Biochemist: The target is the NusA-like transcription termination signal-binding factor from Candidatus Pacearchaeota, possibly one domain of it, and the binder is a nanobody.

Target: MKIGRMDIKSIQSINLFERITGIKASSCFEYGGSLVFIVKERDVSKSIGKAGMNIRRMENTFNKKIKVVSMPEDINDLERFLMSIIFPVKFKKIVLDEDNTRLTIMAGTQSKASLIGRDKIKLNLLKDILKEYFGLQKLRII

Starting nanobody: QVQLVESGGGLVQPGRSLRLSCAASGYNSRAIRMAWYRQAPGKQRELVASIFFNGSTDYADSVKGRFTISRDNGKNTVYLQMNSLKPEDTAVYYCNVPGKDYWGQGTQVTVSS

In silico complex, binder last:
């Protein structure tokens, strides 16, 4: 996580998210055409809203798909966090190396291509997200 | 219930060193990240340094090269070694798990001639 920095677009998106949901998200970023909001676990349900009402309002307002993802607090949240970010893409297994600095995603051929994306754009985005939330330095997809 | 107890603060002259400690209880030793913050009178609390479970660190620009954060996962303890202290480092220092609303009392660091 970069200390003390948040760009104007993220701040505007977080403010609008709060106006719709009553929840102040801790961060906001784009991944795979979706706008991802990070919230506390206890705030996920309210952010989604009754029958998904808040999600639909946000999708209309932002003209993008919206994902609400809970803040990871424990290393055991890694798999669930990753699954939430990359949905609907799936993987078979993940493995951390011995020094916990490299994540290997075992995905298979089609999923691998989807996770890497054009010009490695999605791969690099995922690297940045994993570095910010877990301090991971390297990402390999096989 | 999480409890965070900061210690090691004091009054020191510019150029001297202090080592702060944070003892954490009631939370999982597998916490992803721990951090030090500081708050000077009349200012907002600011992030000083953070350390991940794997040893990766980040520092505020104002303390890079002078402060070192370290972590002992076996003791649920995080440290802040503060070298070459300046009057501008005067503040109450807090440790925390980013994203949590739990704050201890903090430890006062005063750097003055």
């Amino acid at each position: 996580m970069k200390i003390g920095r948040m760009d104007i677009k993220s701040i505007q998106s977080i403010n609008l998210f709060e106006r719709i949901t009553g929840i102040k998200a801790s961060s906001c970023f784009e991944y795979g055409g979706s706008l991802v909001f990070i919230v506390k676990e206890r705030d996920v349900s309210k952010s989604i809203g009754k029958a998904g009402m808040n999600i639909r309002r946000m999708e209309n307002t932002f003209n993008k798909k919206i994902k609400v993802v809970s803040m990871p607090e424990d290393i055991n949240d890694l798999e669930r966090f990753l699954m939430s970010i990359i949905f609907p893409v799936k993987f078979k297994k993940i493995v951390l190396d011995e020094d916990n600095t490299r994540l290997t995603i075992m995905a298979g051929t089609q999923s691998k291509a989807s996770l890497i994306g054009r010009d490695k754009i999605k791969l690099n985005l995922l690297k940045d997200i994993l570095k910010e939330y877990f301090g991971l330095q390297k990402l390999r997809i096989i | 219930q999480v409890q965070l107890v900061e210690s090691g603060g004091g009054l020191v002259q510019p150029g001297r060193s202090l080592r702060l400690s944070c003892a954490a209880s009631g939370y999982n030793s597998r916490a992803i990240r721990m951090a030090w913050y500081r708050q000077a009178p009349g200012k907002q609390r600011e992030l000083v340094a953070s350390i991940f479970f794997n040893g990766s660190t980040d520092y505020a620009d104002s303390v890079k090269g002078r402060f070192t954060i370290s972590r002992d996962n076996g003791k649920n303890t995080v440290y802040l070694q503060m070298n070459s202290l300046k009057p501008e480092d005067t503040a109450v220092y807090y440790c925390n798990v980013p994203g949590k609303d739990y704050w201890g009392q903090g430890t006062q660091v005063t750097v003055s001639s």

How does it sit?

Structural biologist: The structures and binding effects are all computed, and none has been tested experimentally. Numbering runs sequentially along each chain, without an antibody scheme. CDR1 lies along the target's Pro72 to Ile75, while CDR2 covers its Glu132 to Gly135 and reaches its Asn100 and Gln137. CDR3 forms salt bridges with the target's Lys40, Arg42 and Glu73, and the framework touches the target's Ile3. Each mutant is compared with the best design so far, the incumbent.

Biochemist: What does F52Q do in CDR2?

Structural biologist: Phe52 rests on the target's Glu132, Tyr133, Phe134 and Gly135, where a helix ends. The calculation strongly disfavors the substitution, and the mutant has no reliable docked position. A flexible, polar glutamine probably cannot replace the broad face of the ring.

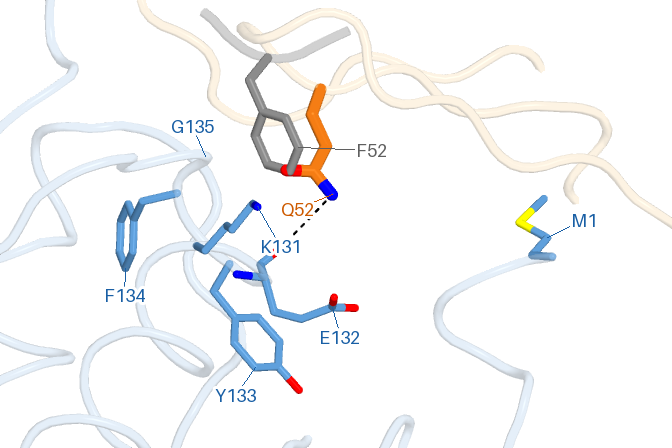
F52Q beside the target's Glu132 to Gly135, with the old side chain gray, the new one orange and target residues blue. Each close-up shows one of several predicted models, with close polar atoms joined by dashes; some don't hold up in repeat predictions, and the text doesn't count them.

Biochemist: And I32N, in CDR1?

Structural biologist: Ile32 lies against the target's Pro72 to Ile75 and Phe134, with a backbone hydrogen bond to Glu73. Predicted binding is essentially unchanged, so the starting design stays. Asn32 keeps that bond, touches Asp74 and Phe134, and adds a hydrogen bond to the backbone of the target's Tyr133, which may offset the lost packing.

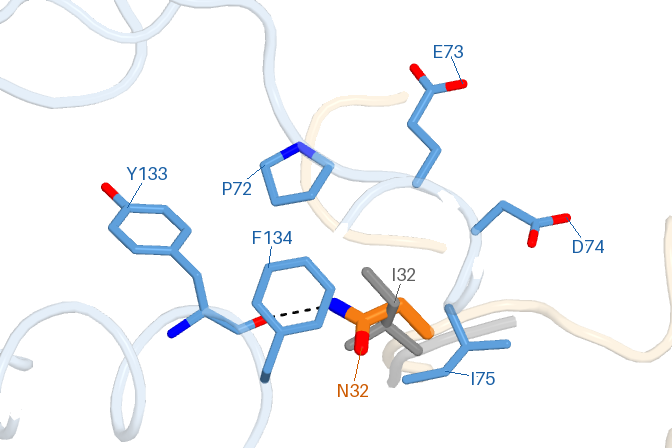
I32N with the target's Pro72 to Ile75, Tyr133 and Phe134.

Biochemist: What about S56V?

Structural biologist: Ser56, in CDR2, hydrogen-bonds to the target's Gln137 and the backbone of its Gly135. The substitution is predicted to strengthen binding, and this mutant becomes the incumbent. Valine gives up both bonds and packs against Gln137. Water competes for exposed hydrogen bonds, so a small nonpolar contact may be worth more here.

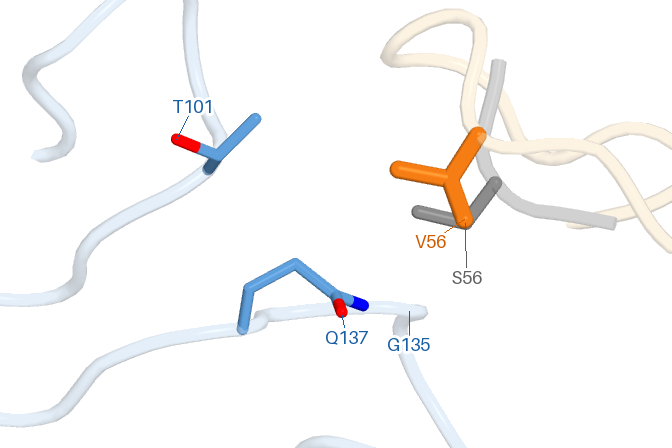
S56V with the target's Thr101, Gly135 and Gln137.

Biochemist: With Val56 in place, how does F53L fare?

Structural biologist: In the incumbent, Phe53 of CDR2 contacts the target's Ile75, Leu96 and Asn100. Leucine is disfavored by the calculation. It only grazes Asn100, which suggests that a shorter side chain misses the hydrophobic surface even when it is nonpolar itself.

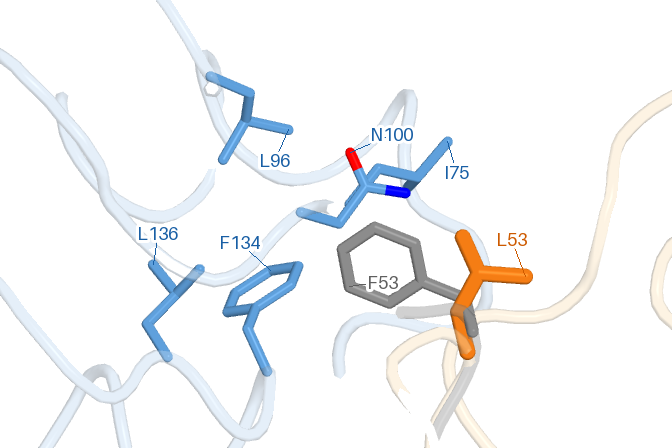
F53L with the target's Ile75, Leu96, Asn100 and Phe134.

Biochemist: And N54Y next door?

Structural biologist: Asn54 sits against the target's Asn100 and hydrogen-bonds to the backbone there and at Gly135. This mutant is predicted to weaken binding. Tyrosine packs against the target's Leu96, Asn100, Phe134 and Leu136, but both bonds disappear, as do the salt bridges from the binder's Asp101 to the target's Lys40 and Arg42. The extra packing apparently cannot make up for those polar contacts.

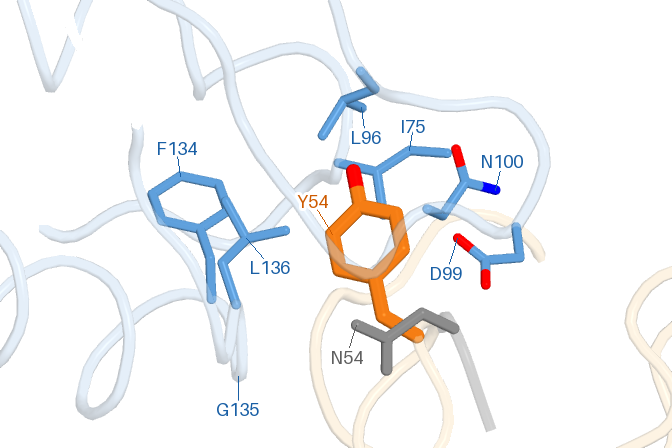
N54Y with the target's Leu96, Asn100 and Phe134 to Leu136.

Biochemist: Back in CDR1, what happens with I32P?

Structural biologist: Ile32 currently touches the target's Pro72, Glu73, Asp74 and Phe134. The calculation favors proline, so the incumbent becomes S56V+I32P. Pro32 trades Pro72 for Ile75. The binder's Phe52 gains contact with the target's Glu132 and Tyr133, and its Pro98 with the target's Met71, although its Lys100 loses a salt bridge to Glu73. Proline restricts the backbone and may hold the loop in a shape that seats the neighboring loops better.

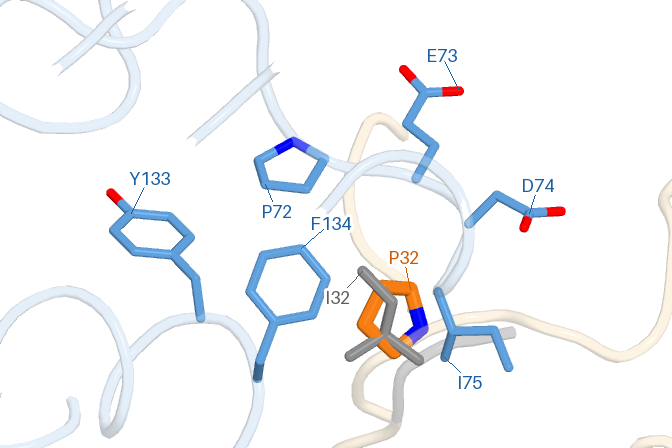
I32P with the target's Pro72 to Ile75, Tyr133 and Phe134.

Biochemist: How about G99K in CDR3?

Structural biologist: The binder's Gly99 just brushes the target's Lys40, Met71 and Glu73. Lysine is predicted to weaken binding substantially. It packs against Glu73 without forming a salt bridge, while the binder's Pro98 loses its packing on Met71 and its Asp101 loses that on Lys40. A side chain here may crowd the loop or disturb a turn that needs glycine's flexibility.

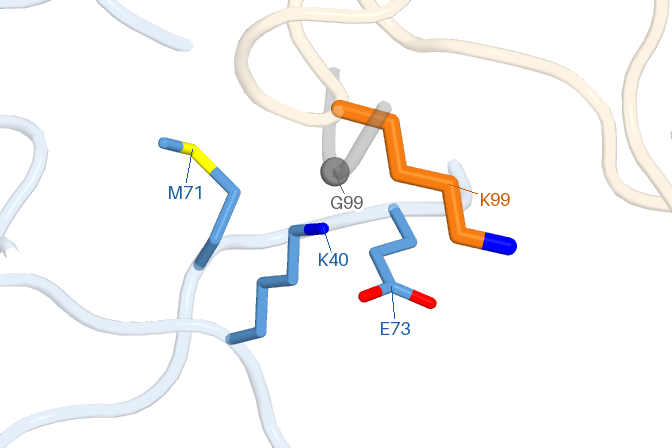
G99K with the target's Lys40, Met71 and Glu73.

Biochemist: What does N54Y do now that Pro32 is present?

Structural biologist: Asn54 still touches the target's Asn100 and bonds to the backbone of Asn100 and Gly135. Here the substitution is heavily disfavored by the calculation, and no dependable binding arrangement emerges. Losing those bonds is again a plausible cause, though the contacts don't explain the larger penalty.

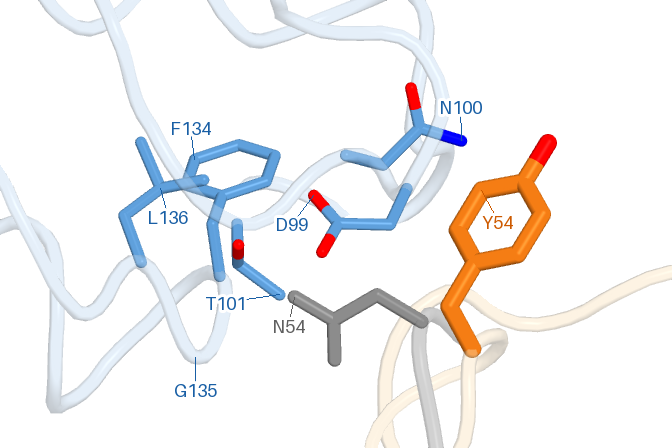
N54Y laid onto the earlier design's pose, with the target's Asp99 to Thr101 and Phe134 to Leu136.

Biochemist: And F53Q?

Structural biologist: In this incumbent, Phe53 leans on the target's Ile75. The calculation disfavors glutamine, which makes only glancing contact with the target's Ile75 and Asn100. The binder's Asn54 gains a hydrogen bond to the backbone of the target's Phe134, and its Lys100 regains the salt bridge to Glu73, but these seem not to compensate. As with leucine, the missing ring is the likely problem.

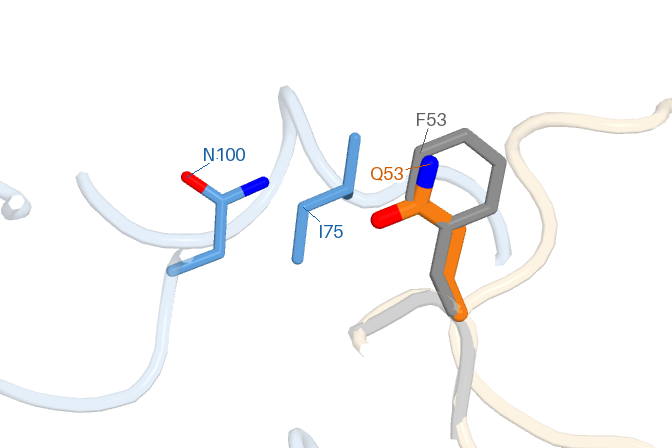
F53Q with the target's Ile75 and Asn100.

Biochemist: What comes of G99F?

Structural biologist: This again replaces the glycine that skims the target's Lys40, Met71 and Glu73. It is predicted to weaken binding, though less than lysine. Phe99 packs against Glu73, and the binder's Pro98 again leaves Met71. CDR1 gains some contacts, but its Arg30 loses both packing and a salt bridge with the target's Asp74. Two very different side chains both cost something, which points to bulk or backbone shape more than charge alone.

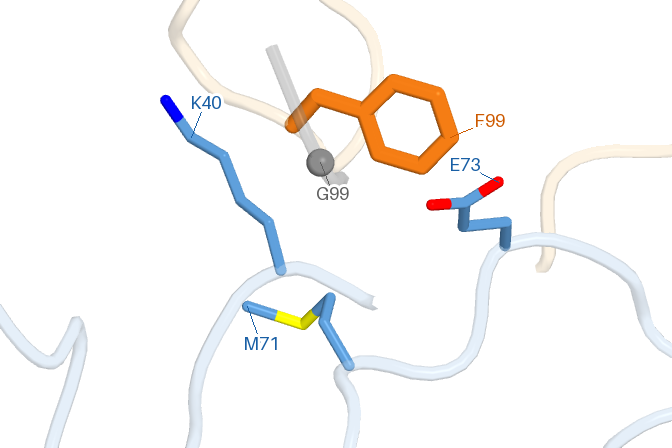
G99F with the target's Lys40, Met71 and Glu73.

Biochemist: How does F52L compare with the incumbent?

Structural biologist: Phe52 spans the target's Glu132 to Gly135, as it did at the start. Leucine is predicted to weaken binding sharply, and the mutant cannot be placed on the target with confidence. Taken with the glutamine result, this suggests that the site needs the ring's size and flatness as well as its hydrophobicity.

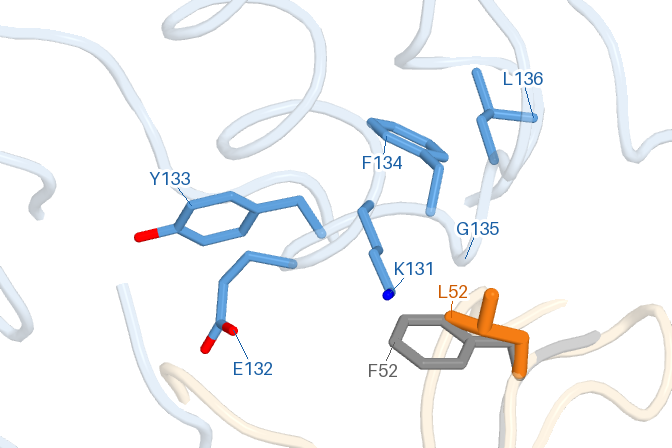
F52L laid onto the earlier design's pose, with the target's Lys131 to Leu136.

Biochemist: And N54R?

Structural biologist: It replaces the asparagine that touches the target's Asn100 and links the backbone there to that of Gly135. The calculation strongly disfavors it. Arginine keeps the packing and hydrogen bond at Asn100 but loses the bond to Gly135. Like tyrosine, it is probably too large to bridge the two loops as a short amide does.

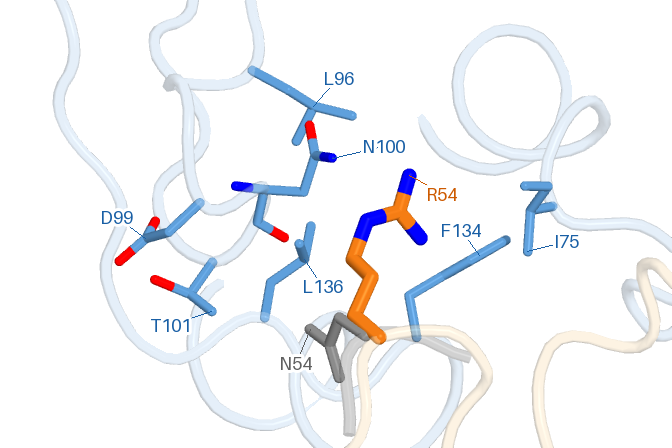
N54R with the target's Leu96, Asp99 to Thr101, Phe134 and Leu136.

Biochemist: What is the effect of N28S in CDR1?

Structural biologist: Asn28 hydrogen-bonds to the target's Asp74. Serine is favored by the calculation and is carried forward, giving S56V+I32P+N28S. Ser28 keeps a hydrogen bond to Asp74 and also packs against it. The binder's Tyr27 now reaches the target's Glu73, while its Asp101 loses the salt bridge to Arg42. A smaller residue may simply fit this spot more comfortably.

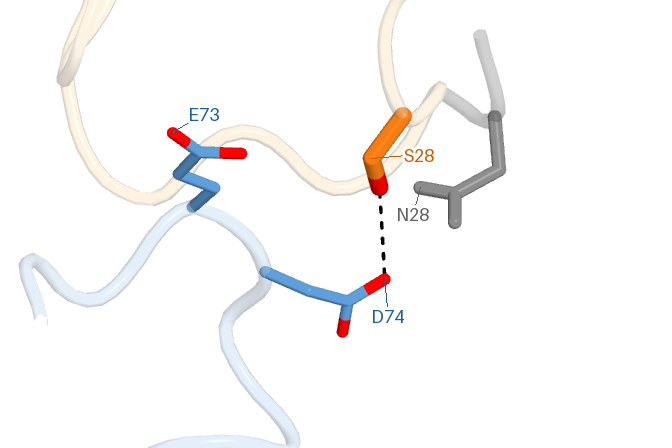
N28S with the target's Glu73 and Asp74.

Biochemist: What about S28G at the same position?

Structural biologist: That removes the serine's hydrogen bond and packing with the target's Asp74. The calculation finds little difference, and the incumbent keeps Ser28. Glycine makes no lasting contact, and CDR1 loses some packing on the target's Glu73 and Ile75, but the binder's Phe53 gains the target's Leu96, Asn100 and Phe134. The hydrogen bond therefore looks dispensable, and small size may matter more.

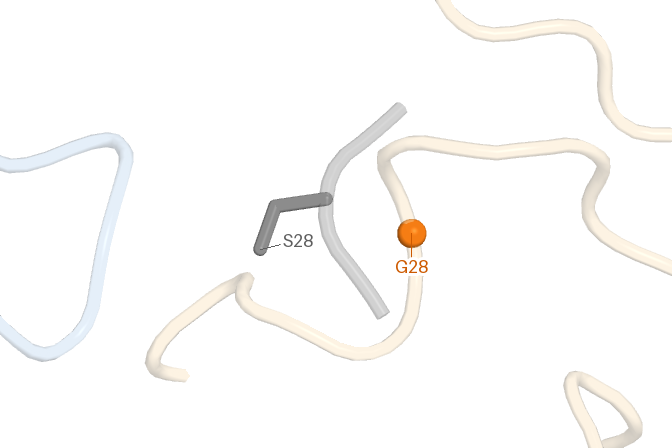
S28G with the old binder laid onto the new pose and no target residue near enough to be drawn.

Biochemist: And P98R in CDR3?

Structural biologist: Pro98 rests against the target's Met71. Arginine is predicted to weaken binding. It finds no stable partner, and although the binder's Phe53 gains contacts, its Ser28 and Pro32 lose packing on the target's Asp74 and Ile75, respectively. Proline probably supplies both a nonpolar surface for the methionine and a firmer loop.

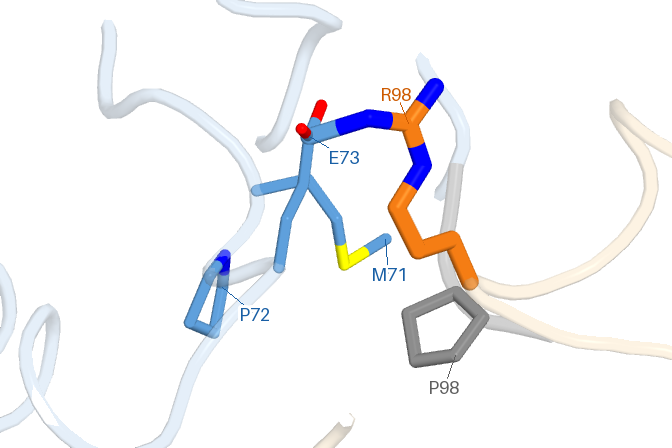
P98R with the target's Met71, Pro72 and Glu73.

Biochemist: What does D58N do?

Structural biologist: Asp58, in CDR2, touched the target's Ile3 at the start but has no persistent contact in the incumbent. The substitution is disfavored by the calculation. Asn58 has no persistent contact either, while the binder's Tyr27 and Asp101 lose packing on the target's Glu73 and Lys40, respectively. The local contacts don't explain this result.

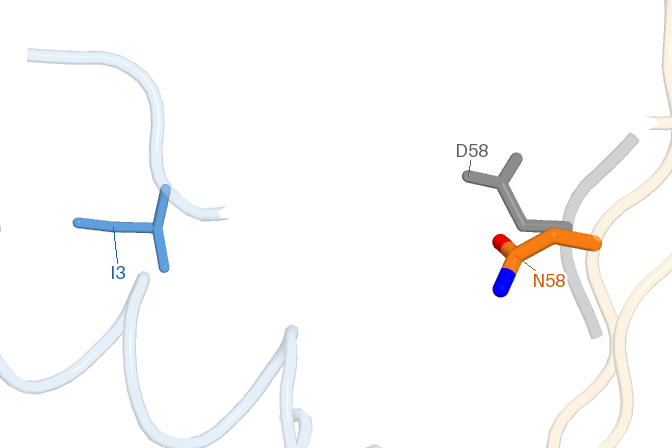
D58N with the target's Ile3.

Biochemist: Which design comes out best overall?

Structural biologist: S56V+I32P+N28S, which is predicted to bind much more strongly than the starting nanobody and has a confidently modeled interface.

Final nanobody: QVQLVESGGGLVQPGRSLRLSCAASGYSSRAPRMAWYRQAPGKQRELVASIFFNGVTDYADSVKGRFTISRDNGKNTVYLQMNSLKPEDTAVYYCNVPGKDYWGQGTQVTVSS

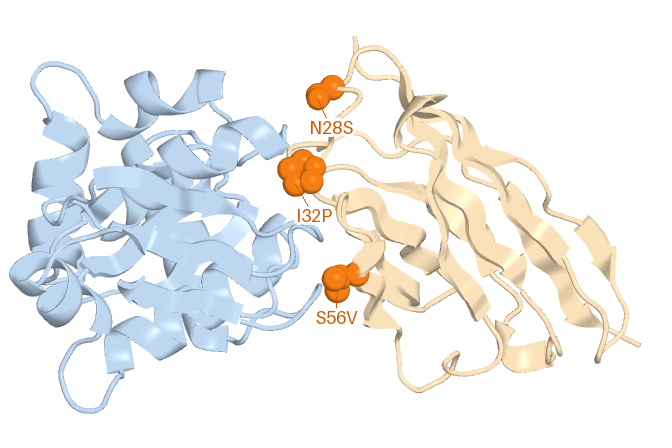
The whole final complex, with the target pale blue, the binder pale orange and the side chains that differ from the start as orange spheres.

Biochemist: So what does this target want from a binder?

Structural biologist: The predictions favor a CDR2 with Phe52 across the target's Glu132 to Gly135, Phe53 on its Ile75, and the short amide of Asn54 bonding to its backbone at Asn100 and Gly135. A small nonpolar Val56 suits the target's Gln137. In CDR1 they favor a rigid Pro32 against the target's Glu73 to Ile75 and Phe134, and a small residue at 28, near its Asp74. In CDR3 they favor Pro98 on the target's Met71, followed by Gly99.

By the same predictions, a binder should avoid losing either aromatic ring, putting large side chains at 54 or 99, placing arginine at 98, or changing Asp58 to asparagine, even though that residue makes no lasting contact.